Mutations in a nanobody designed against a transcription-repair coupling factor

The starting design was a nanobody (VHH) of 121 residues that could not be placed with confidence anywhere on its target, a sequence from a transcription-repair coupling factor of Verrucomicrobiota. All structures and binding effects described here were predicted by computation, not measured.

Target sequence: MLVHTVYFYLKPEISESEKAQFVKQVKTLEKIETVRSFYVGTPAATPDRPVIRKDYSVALTVVLDDLEGHDIYQVHQIHKDFIANNNHLWAEVVIYDAN

Starting nanobody: DVQLQESGGGSVQAGGSLTLSCTASGLEDFLDIFGWYRQAPGKERELIATIIDEDNITYKDSVQGRFIITRDNTGDNTKSTVTLQMNRLKPEDTAVYYCNTKPWFRATETWGQGTRVTVSS

Modelled complex:
């Protein structure tokens, strides 16, 4: 099992309505056939603590079966289209992969 | 560091063809996005074509059907050659042509130096 965790940092000029539309675009990634589990959200209202990072805009967690499933996900046309259509919105994307 | 080098510019009569080349090194990912831009005298720089790979290509309407963008990643994933085949050139295609790239995961862009294309009537 591979856990693919992604944090999107949107550009500061992106409005809340544009952010909501972006979240809908992120949800389209769930349709990729190698996705086992899929969650998307924004920073939770947990208490502020120095160890808690809330500076990202959108968080995505994708559970895949293995490295082969991850490779299929990465080159899938849905994933490429997502990047092409939305990369202008983010300042940075940070990825943590674990298995 | 990402580095880009354009080549292939020059002068040609209207109706002719030119091929521009952009060699890239130091790329951070295989999904890096490439673009060709142009800037005519007295005008703003405009995006004319983009490519991630053969399945994700866009063209500005004014060059659709005349220009062909391709990308070749022969070698390792840190290097690429992006080509712009320009056919049926018109005097209004006269401009300095720029290659650019960005990693898909951040906003930082790298630009080439530009290569001049002159189309005479």
């Amino acid at each position: 099992m591979l856990v693919h965790t992604v944090y999107f940092y949107l550009k500061p000029e992106i409005s809340e309505s544009e952010k909501a539309q972006f979240v809908k675009q992120v949800k389209t990634l769930e349709k990729i056939e190698t996705v086992r589990s899929f969650y998307v959200g924004t920073p939770a209202a947990t208490p502020d603590r120095p160890v808690i990072r809330k500076d990202y805009s959108v968080a995505l967690t994708v559970v895949l079966d293995d490295l082969e499933g991850h490779d299929i996900y990465q080159v899938h046309q849905i994933h490429k289209d997502f990047i092409a259509n939305n990369n202008h919105l983010w300042a940075e994307v940070v990825i943590y992969d674990a298995n | 560091d990402v580095q880009l080098q354009e080549s292939g510019g020059g002068s040609v009569q209207a109706g002719g063809s030119l091929t521009l080349s952009c060699t890239a090194s130091g790329l951070e990912d295989f999904l890096d996005i490439f673009g060709w831009y142009r800037q005519a005298p007295g005008k703003e720089r405009e995006l004319i074509a983009t490519i991630i790979d053969e399945d994700n290509i866009t063209y500005k309407d004014s060059v659709q059907g005349r220009f062909i963008i391709t990308r070749d990643n022969t070698g390792d994933n840190t290097k690429s050659t992006v080509t712009l085949q320009m056919n049926r050139l018109k005097p209004e295609d006269t401009a300095v042509y720029y290659c650019n790239t960005k990693p898909w995961f951040r906003a930082t862009e790298t630009w080439g130096q530009g290569t001049r294309v002159t189309v005479s009537s």

Residues are numbered sequentially along each chain, not by an antibody scheme. Each trial was made from, and compared with, the best design so far, called the parent.

1. The first mutation assessed was Phe105 to Arg, in the binder's CDR3, and the verdict was a loss in predicted binding. A flexible, positively charged side chain replaced a hydrophobic ring. Neither design had a reliable pose, so no contact could explain the result, and the starting design remained the parent.

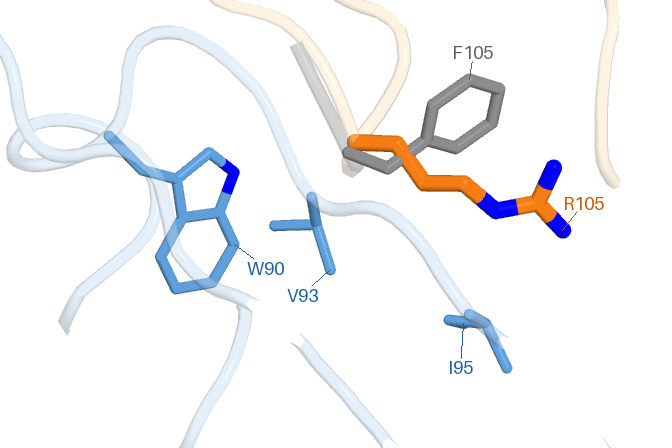
Phe105 to Arg, with the old side chain in gray, the new one in orange, and target Trp90, Val93 and Ile95 in blue. Dashes in these pictures mark polar contacts in a single prediction; a bond that most other predictions lack is treated as absent in the text.

2. Taken on its own, Ile52 to Val in CDR2 appeared to disfavor binding in the predictions. Valine kept the branched shape of isoleucine with one carbon fewer. It may have offered too little hydrophobic surface, although both poses were too uncertain to show this. Ile52 stayed.

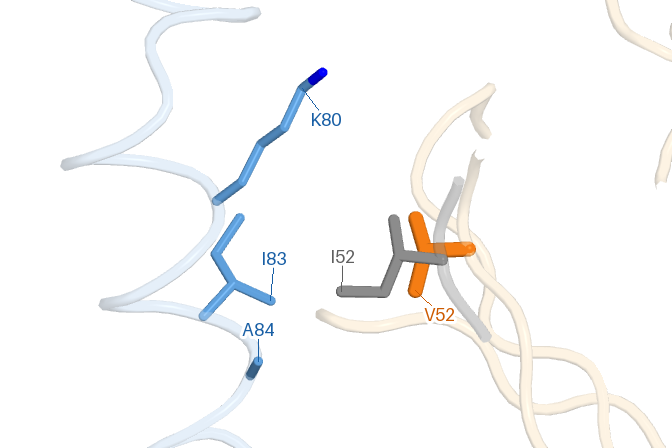
Ile52 to Val, shown with target Lys80, Ile83 and Ala84.

3. In terms of predicted binding, Glu28 to Ile in CDR1 together with Phe105 to Tyr was neither a gain nor a loss relative to the parent. One mutation removed a negative charge and the other added a hydroxyl to a ring. The binder still had no well-defined position on the target, and neither was kept.

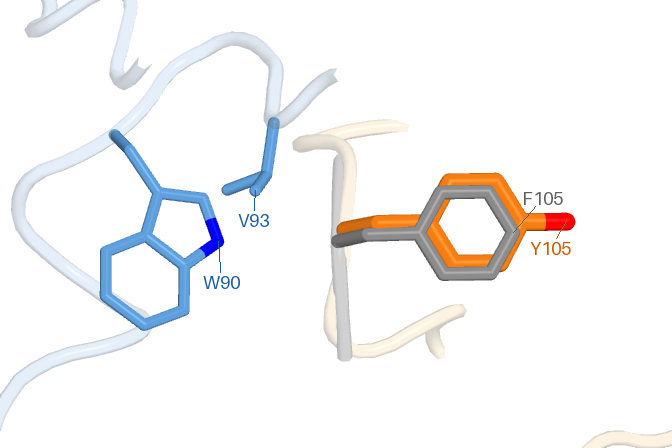
Phe105 to Tyr, shown with target Trp90 and Val93.

4. The binder bearing Asp55 to Arg, in CDR2, was predicted to engage the target more tightly than the parent did. A credible pose now emerged, in which Arg55 lay against Gln77 in a helical part of the target. That surface also carried the target's Asp81, so removing a negative charge from the binder, or adding a positive one, plausibly eased the approach. This variant became the parent.

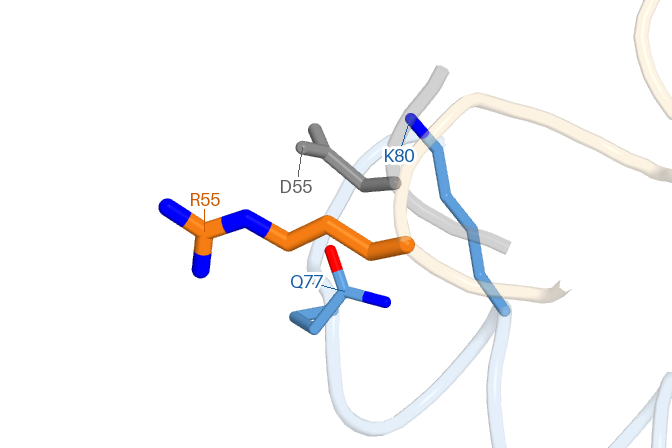
Asp55 to Arg, shown with target Gln77 and Lys80.

5. When Arg55 to Gly and Phe105 to Tyr were introduced together, computed binding stayed about the same. Gly55 only grazed target Gln77 and Asp81. Tyr105 did what the phenylalanine had done, resting against Val93 in a target strand and sharing a backbone-to-backbone hydrogen bond with it. Unless the two mutations offset each other, this suggested that losing the aspartate at position 55 had mattered more than gaining arginine. The parent was retained.

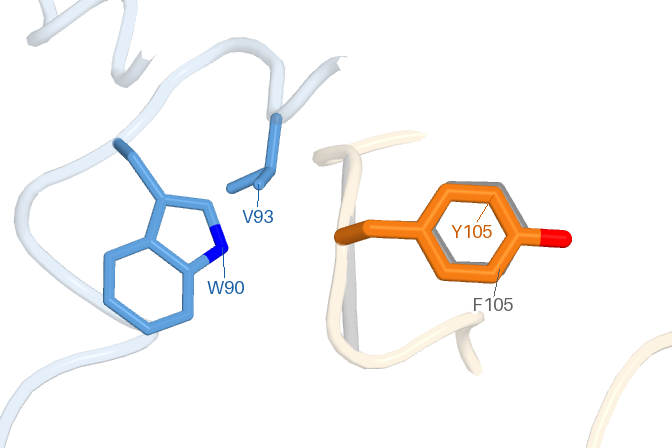
Phe105 to Tyr, one of the two mutations, with target Trp90 and Val93.

6. The next variant combined Ile52 to Leu with Phe105 to Val, and the pair was predicted to be strongly stabilizing for binding. Ile52 had touched only Ala84 of the target, whereas Leu52 reached Lys80, Ile83 and Ala84, on neighboring turns of a helix. Leucine branches farther from the backbone, which may have let it spread across this patch. Val105 preserved both the backbone bond and the packing with target Val93.

Nearby polar contacts also shifted. The binder's Asp53 exchanged a salt bridge with target Lys80 for a hydrogen bond to target Gln77, and its Asn56 let go of both those residues. Arg55 gained a salt bridge with target Asp81, and Trp104 a backbone hydrogen bond to target Asn87. Neither mutation could be credited alone, and both passed into the new parent.

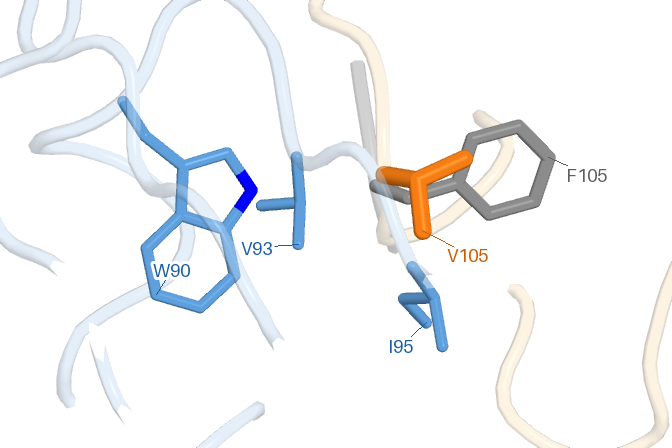
Phe105 to Val, shown with target Trp90, Val93 and Ile95.

7. Val105 to Trp was assessed next, and the predicted effect on binding was neutral. The large indole residue made the same backbone bond and packing with target Val93 as valine had, while the binder's Trp104 lost its backbone bond to target Asn87. Position 105 seemed to act largely through its main chain, which would explain its tolerance of such different sizes. Val105 stayed.

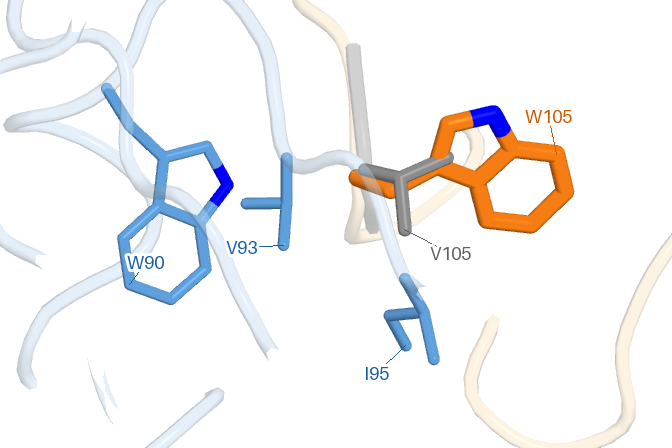
Val105 to Trp, shown with target Trp90, Val93 and Ile95.

8. By itself, Leu52 to Pro appeared to disfavor modelled binding severely. Leucine had covered target Lys80, Ile83 and Ala84, but the proline variant could not be placed reliably. Proline has little reach, restricts the backbone and lacks an amide hydrogen, so it may have both removed the packing and distorted CDR2. It was discarded.

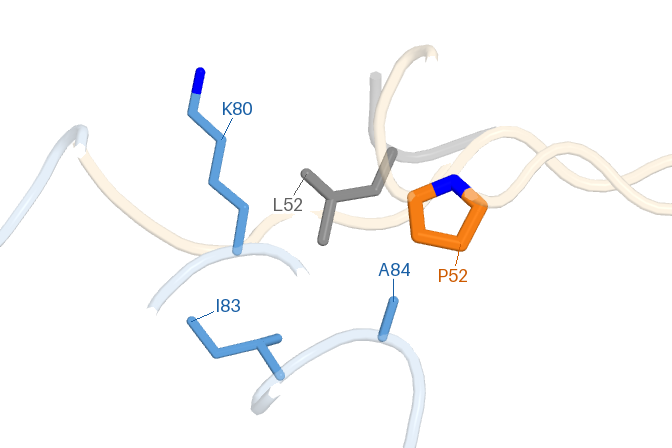
Leu52 to Pro, laid onto the parent's pose, with target Lys80, Ile83 and Ala84.

9. For predicted binding, Leu31 to Val in CDR1 was a large step backward from the parent. Valine still touched target Ile83, as leucine had, and the neighboring binder residue Phe30 lost contact with target Gln74. These modest changes did not explain so large a loss, though the shorter side chain may have fitted less closely against the helix. Leu31 was kept.

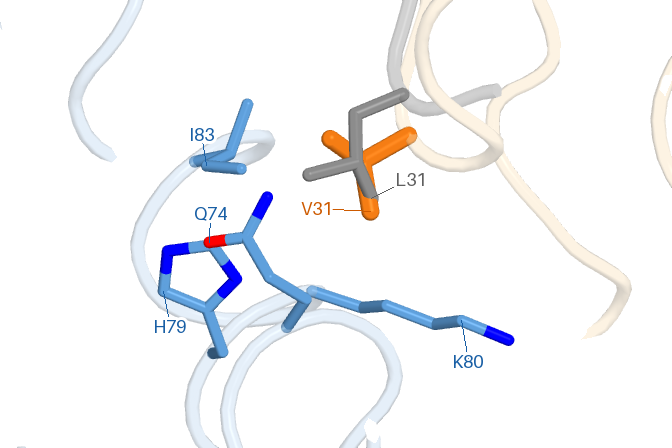
Leu31 to Val, shown with target Gln74, His79, Lys80 and Ile83.

10. The binder carrying Trp104 to Leu, in CDR3, was expected to hold the target far less tightly than the parent did. Tryptophan had spanned the target's helical Ile83, loop residue Trp90, and strand residues Val93 and Ile95. Leucine packed against Ile83 alone, keeping the backbone hydrogen bond to target Trp90 but losing that to Asn87.

The binder's Val105 also stopped packing against target Val93, and its Asp53 returned from target Gln77 to a salt bridge with Lys80. Hydrophobicity was apparently not enough at position 104, where the broad indole could bridge helix and strand. The parent stood.

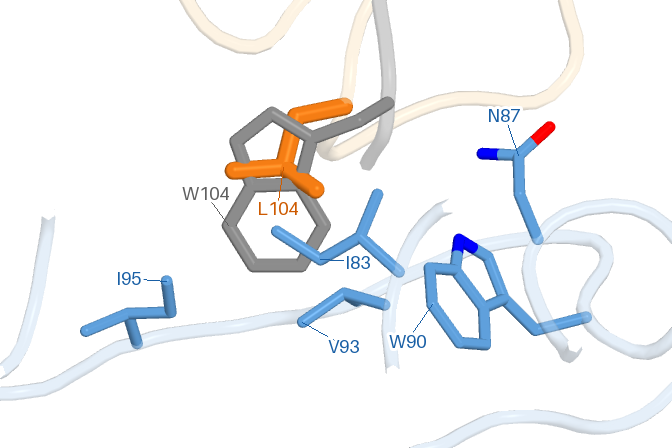
Trp104 to Leu, shown with target Ile83, Asn87, Trp90, Val93 and Ile95.

11. When Asn56 to Lys was introduced into CDR2, predicted binding weakened sharply. Asparagine had formed a hydrogen bond to target Asp81 and lain against Ala84, whereas the variant had no dependable pose. Lysine might seem a natural partner for an aspartate, but its long chain may not have fitted where the compact amide did, and target Lys80 could have repelled it. Asn56 remained.

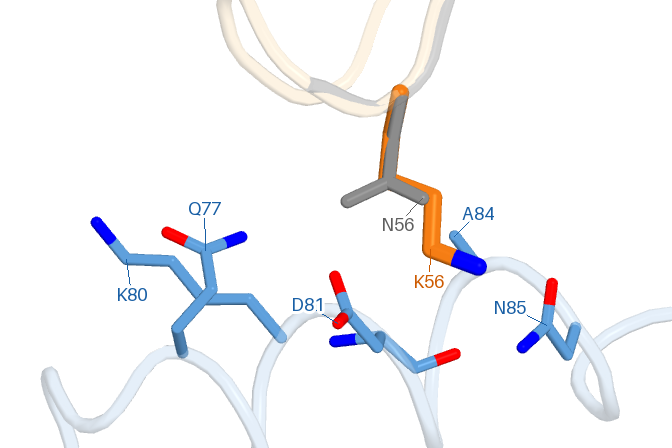
Asn56 to Lys, laid onto the parent's pose, with target Gln77, Lys80, Asp81, Ala84 and Asn85.

12. In the following variant the change was Leu52 to Trp, and it was computed to be strongly destabilizing for binding. The leucine's fit against target Lys80, Ile83 and Ala84 gave way to an uncertain placement of the whole binder. A rigid double ring was probably too bulky to lie against this face of the helix, and the mutation was dropped.

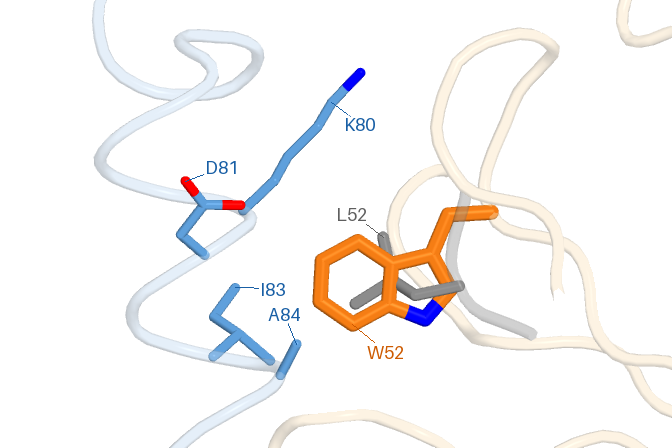
Leu52 to Trp, shown with target Lys80, Asp81, Ile83 and Ala84.

13. Ile33 to His in CDR1 and Trp104 to Tyr were assessed together, and the verdict was a predicted loss. His33 touched target Ile83 and Ala84 as well as Asn87, the isoleucine's partner. Tyr104 kept the backbone bonds to target Asn87 and Trp90 and the packing against Ile83, but no longer packed against Trp90, Val93 or Ile95. The binder's Lys102 also lost its hydrogen bond to target Asn87.

The reduced coverage at position 104 resembled that seen with leucine and was a likely cause, although the two mutations were not separated. Neither was carried forward.

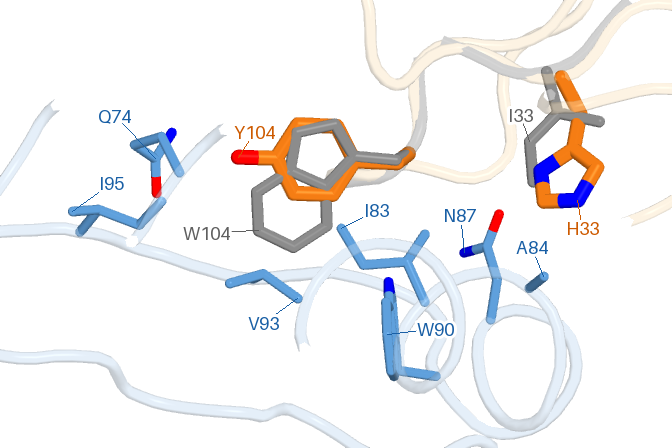
Trp104 to Tyr and Ile33 to His, with target residues including Ile83, Ala84, Asn87, Trp90, Val93 and Ile95.

14. Taken alone, Ala107 to Trp in CDR3 appeared to disfavor binding in the model. The backbone-to-backbone hydrogen bond with Ala91 in the target strand survived, and the indole added contacts with target Lys11, Asn87 and His88. The binder's Trp104 lost its backbone bond to target Asn87, though that had carried no evident cost in trial 7. Covering polar side chains with a large ring may have cost more in displaced water than it returned in packing. Ala107 was retained.

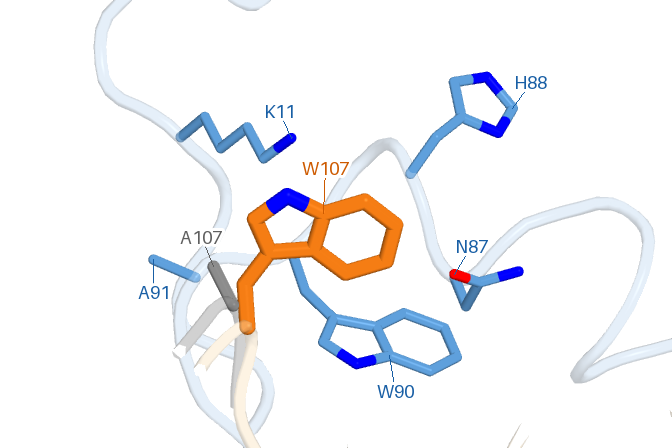
Ala107 to Trp, shown with target Lys11, Asn87, His88, Trp90 and Ala91.

15. In terms of computed binding, Asp53 to Tyr in CDR2 with Val105 to Ile was a major step backward from the parent. No trustworthy pose remained in which to follow the hydrogen bond to target Gln77 or the pairing with target Val93. Since position 105 had accepted both valine and tryptophan, suspicion fell on the bulky ring replacing a small acid at position 53, but this was not tested alone. The parent was unchanged.

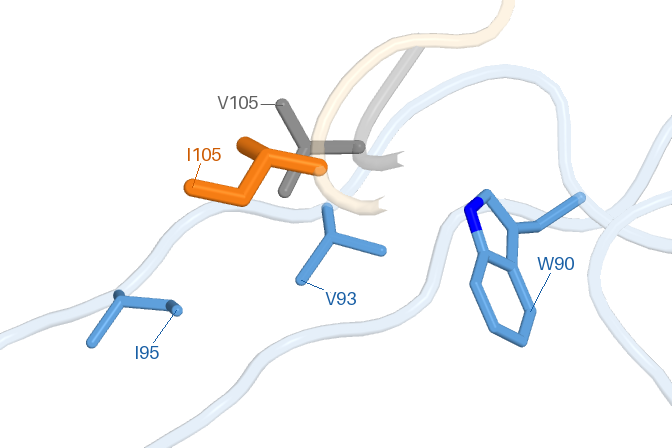
Val105 to Ile, shown with target Trp90, Val93 and Ile95.

16. The binder bearing Leu52 to Ser and, in CDR3, Lys102 to Arg was predicted to engage the target much less tightly than the parent did. Arg102 preserved the hydrogen bond to target Asn87. Ser52 merely brushed target Ala84 and no longer reached Lys80 or Ile83, although the binder's Asp53 now leaned on that lysine. Lost hydrophobic packing at position 52 was the likelier cause, but a cost from arginine could not be excluded. Both mutations were set aside.

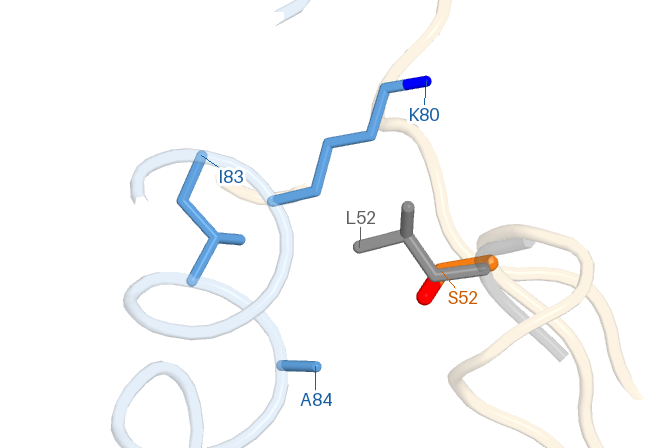
Leu52 to Ser, shown with target Lys80, Ile83 and Ala84.

17. When Phe30 to Gly was introduced into CDR1, predicted binding improved. The phenylalanine had rested against target Gln74 and Val75, whereas glycine made no lasting contact, and the binder's Trp104 lost its backbone bond to target Asn87. The contacts therefore did not explain the gain. Glycine may have allowed the loop to relax, or removed an awkwardly placed ring. This variant became the parent.

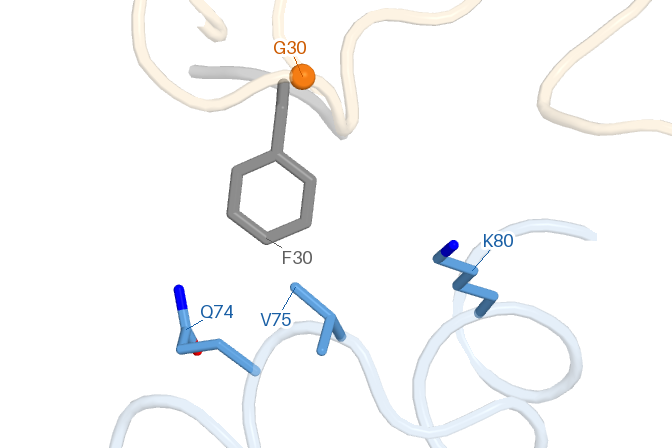
Phe30 to Gly, shown with target Gln74, Val75 and Lys80.

18. The next variant carried Asn56 to Tyr, which was predicted to be strongly destabilizing for binding. Tyrosine kept the hydrogen bond to target Asp81 and the contact with Ala84, and also packed against Asp81. However, the binder's Asp53 traded its hydrogen bond to target Gln77 for a salt bridge with Lys80, as in trial 10. The ring may have shifted CDR2, in keeping with a preference for a compact residue at position 56. The mutation was not kept.

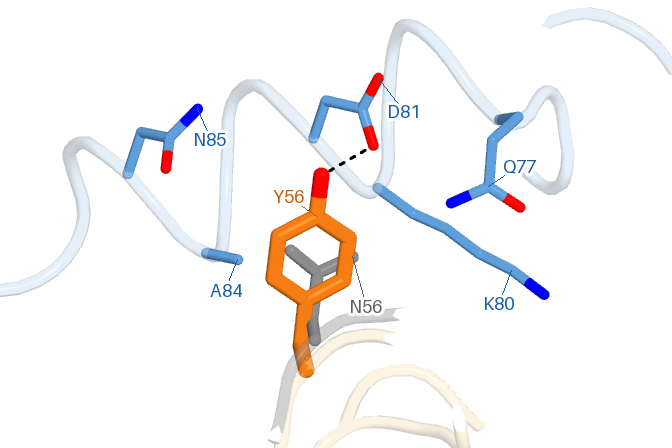
Asn56 to Tyr, shown with target Gln77, Lys80, Asp81, Ala84 and Asn85.

19. Asn56 to Lys was assessed with Val105 to Lys, and the verdict was a large loss in predicted binding. In the parent, Asn56 had met target Asp81 and Ala84, and Val105 had paired with target Val93, but the variant had no clear placement. Lys56 had been similarly damaging by itself in an earlier parent, so little could be concluded about a charge at position 105. Neither mutation was adopted.

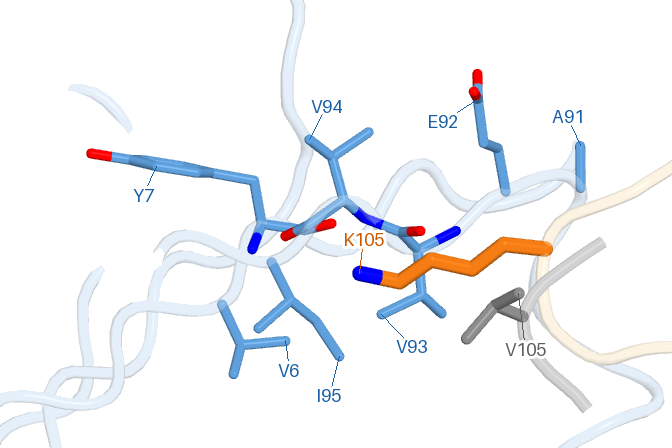
Val105 to Lys, laid onto the parent's pose, with target Val6, Tyr7 and Ala91 through Ile95.

The best design overall came from trial 17. It carried Phe30 to Gly, Ile52 to Leu, Asp55 to Arg and Phe105 to Val, had a confidently modelled interface, and was predicted to bind far better than the starting design.

Final nanobody: DVQLQESGGGSVQAGGSLTLSCTASGLEDGLDIFGWYRQAPGKERELIATILDERNITYKDSVQGRFIITRDNTGDNTKSTVTLQMNRLKPEDTAVYYCNTKPWVRATETWGQGTRVTVSS

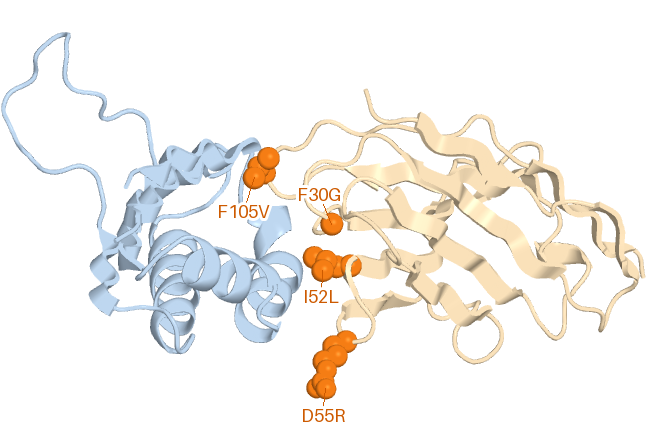
The final complex, with the target in pale blue, the binder in pale orange and the side chains that differ from the start as orange spheres.

The predictions favored a binder that covered both the target's helical surface from Gln77 to Asn87 and its strand from Ala91 to Ile95. The binder's Trp104 joined the two, and its broad indole reached target Ile83, Trp90, Val93 and Ile95 as neither leucine nor tyrosine did. Leucines were favored at binder positions 31 and 52, where they lay against target Lys80 and Ile83, with Leu52 also covering Ala84.

Around this hydrophobic center, the predictions favored compact polar residues, with Asp53 bonding to target Gln77 and Asn56 to target Asp81. Position 55 did better with arginine than with aspartate, and glycine seemed tolerable. The binder's Ile33 and Lys102 met target Asn87, though neither was varied alone. Positions 105 and 107 paired with the target strand through their backbones, the former accepting small or large hydrophobic side chains and the latter faring better as alanine than as tryptophan.

The changes to avoid, by these predictions, were smaller side chains at binder positions 31 and 104, proline or a marked change of size at 52, and long or bulky residues at 56 and probably 53. Added contact was no guarantee of better predicted binding: tryptophan at position 107 touched more of the target and fared worse, while glycine at position 30 touched less and fared better.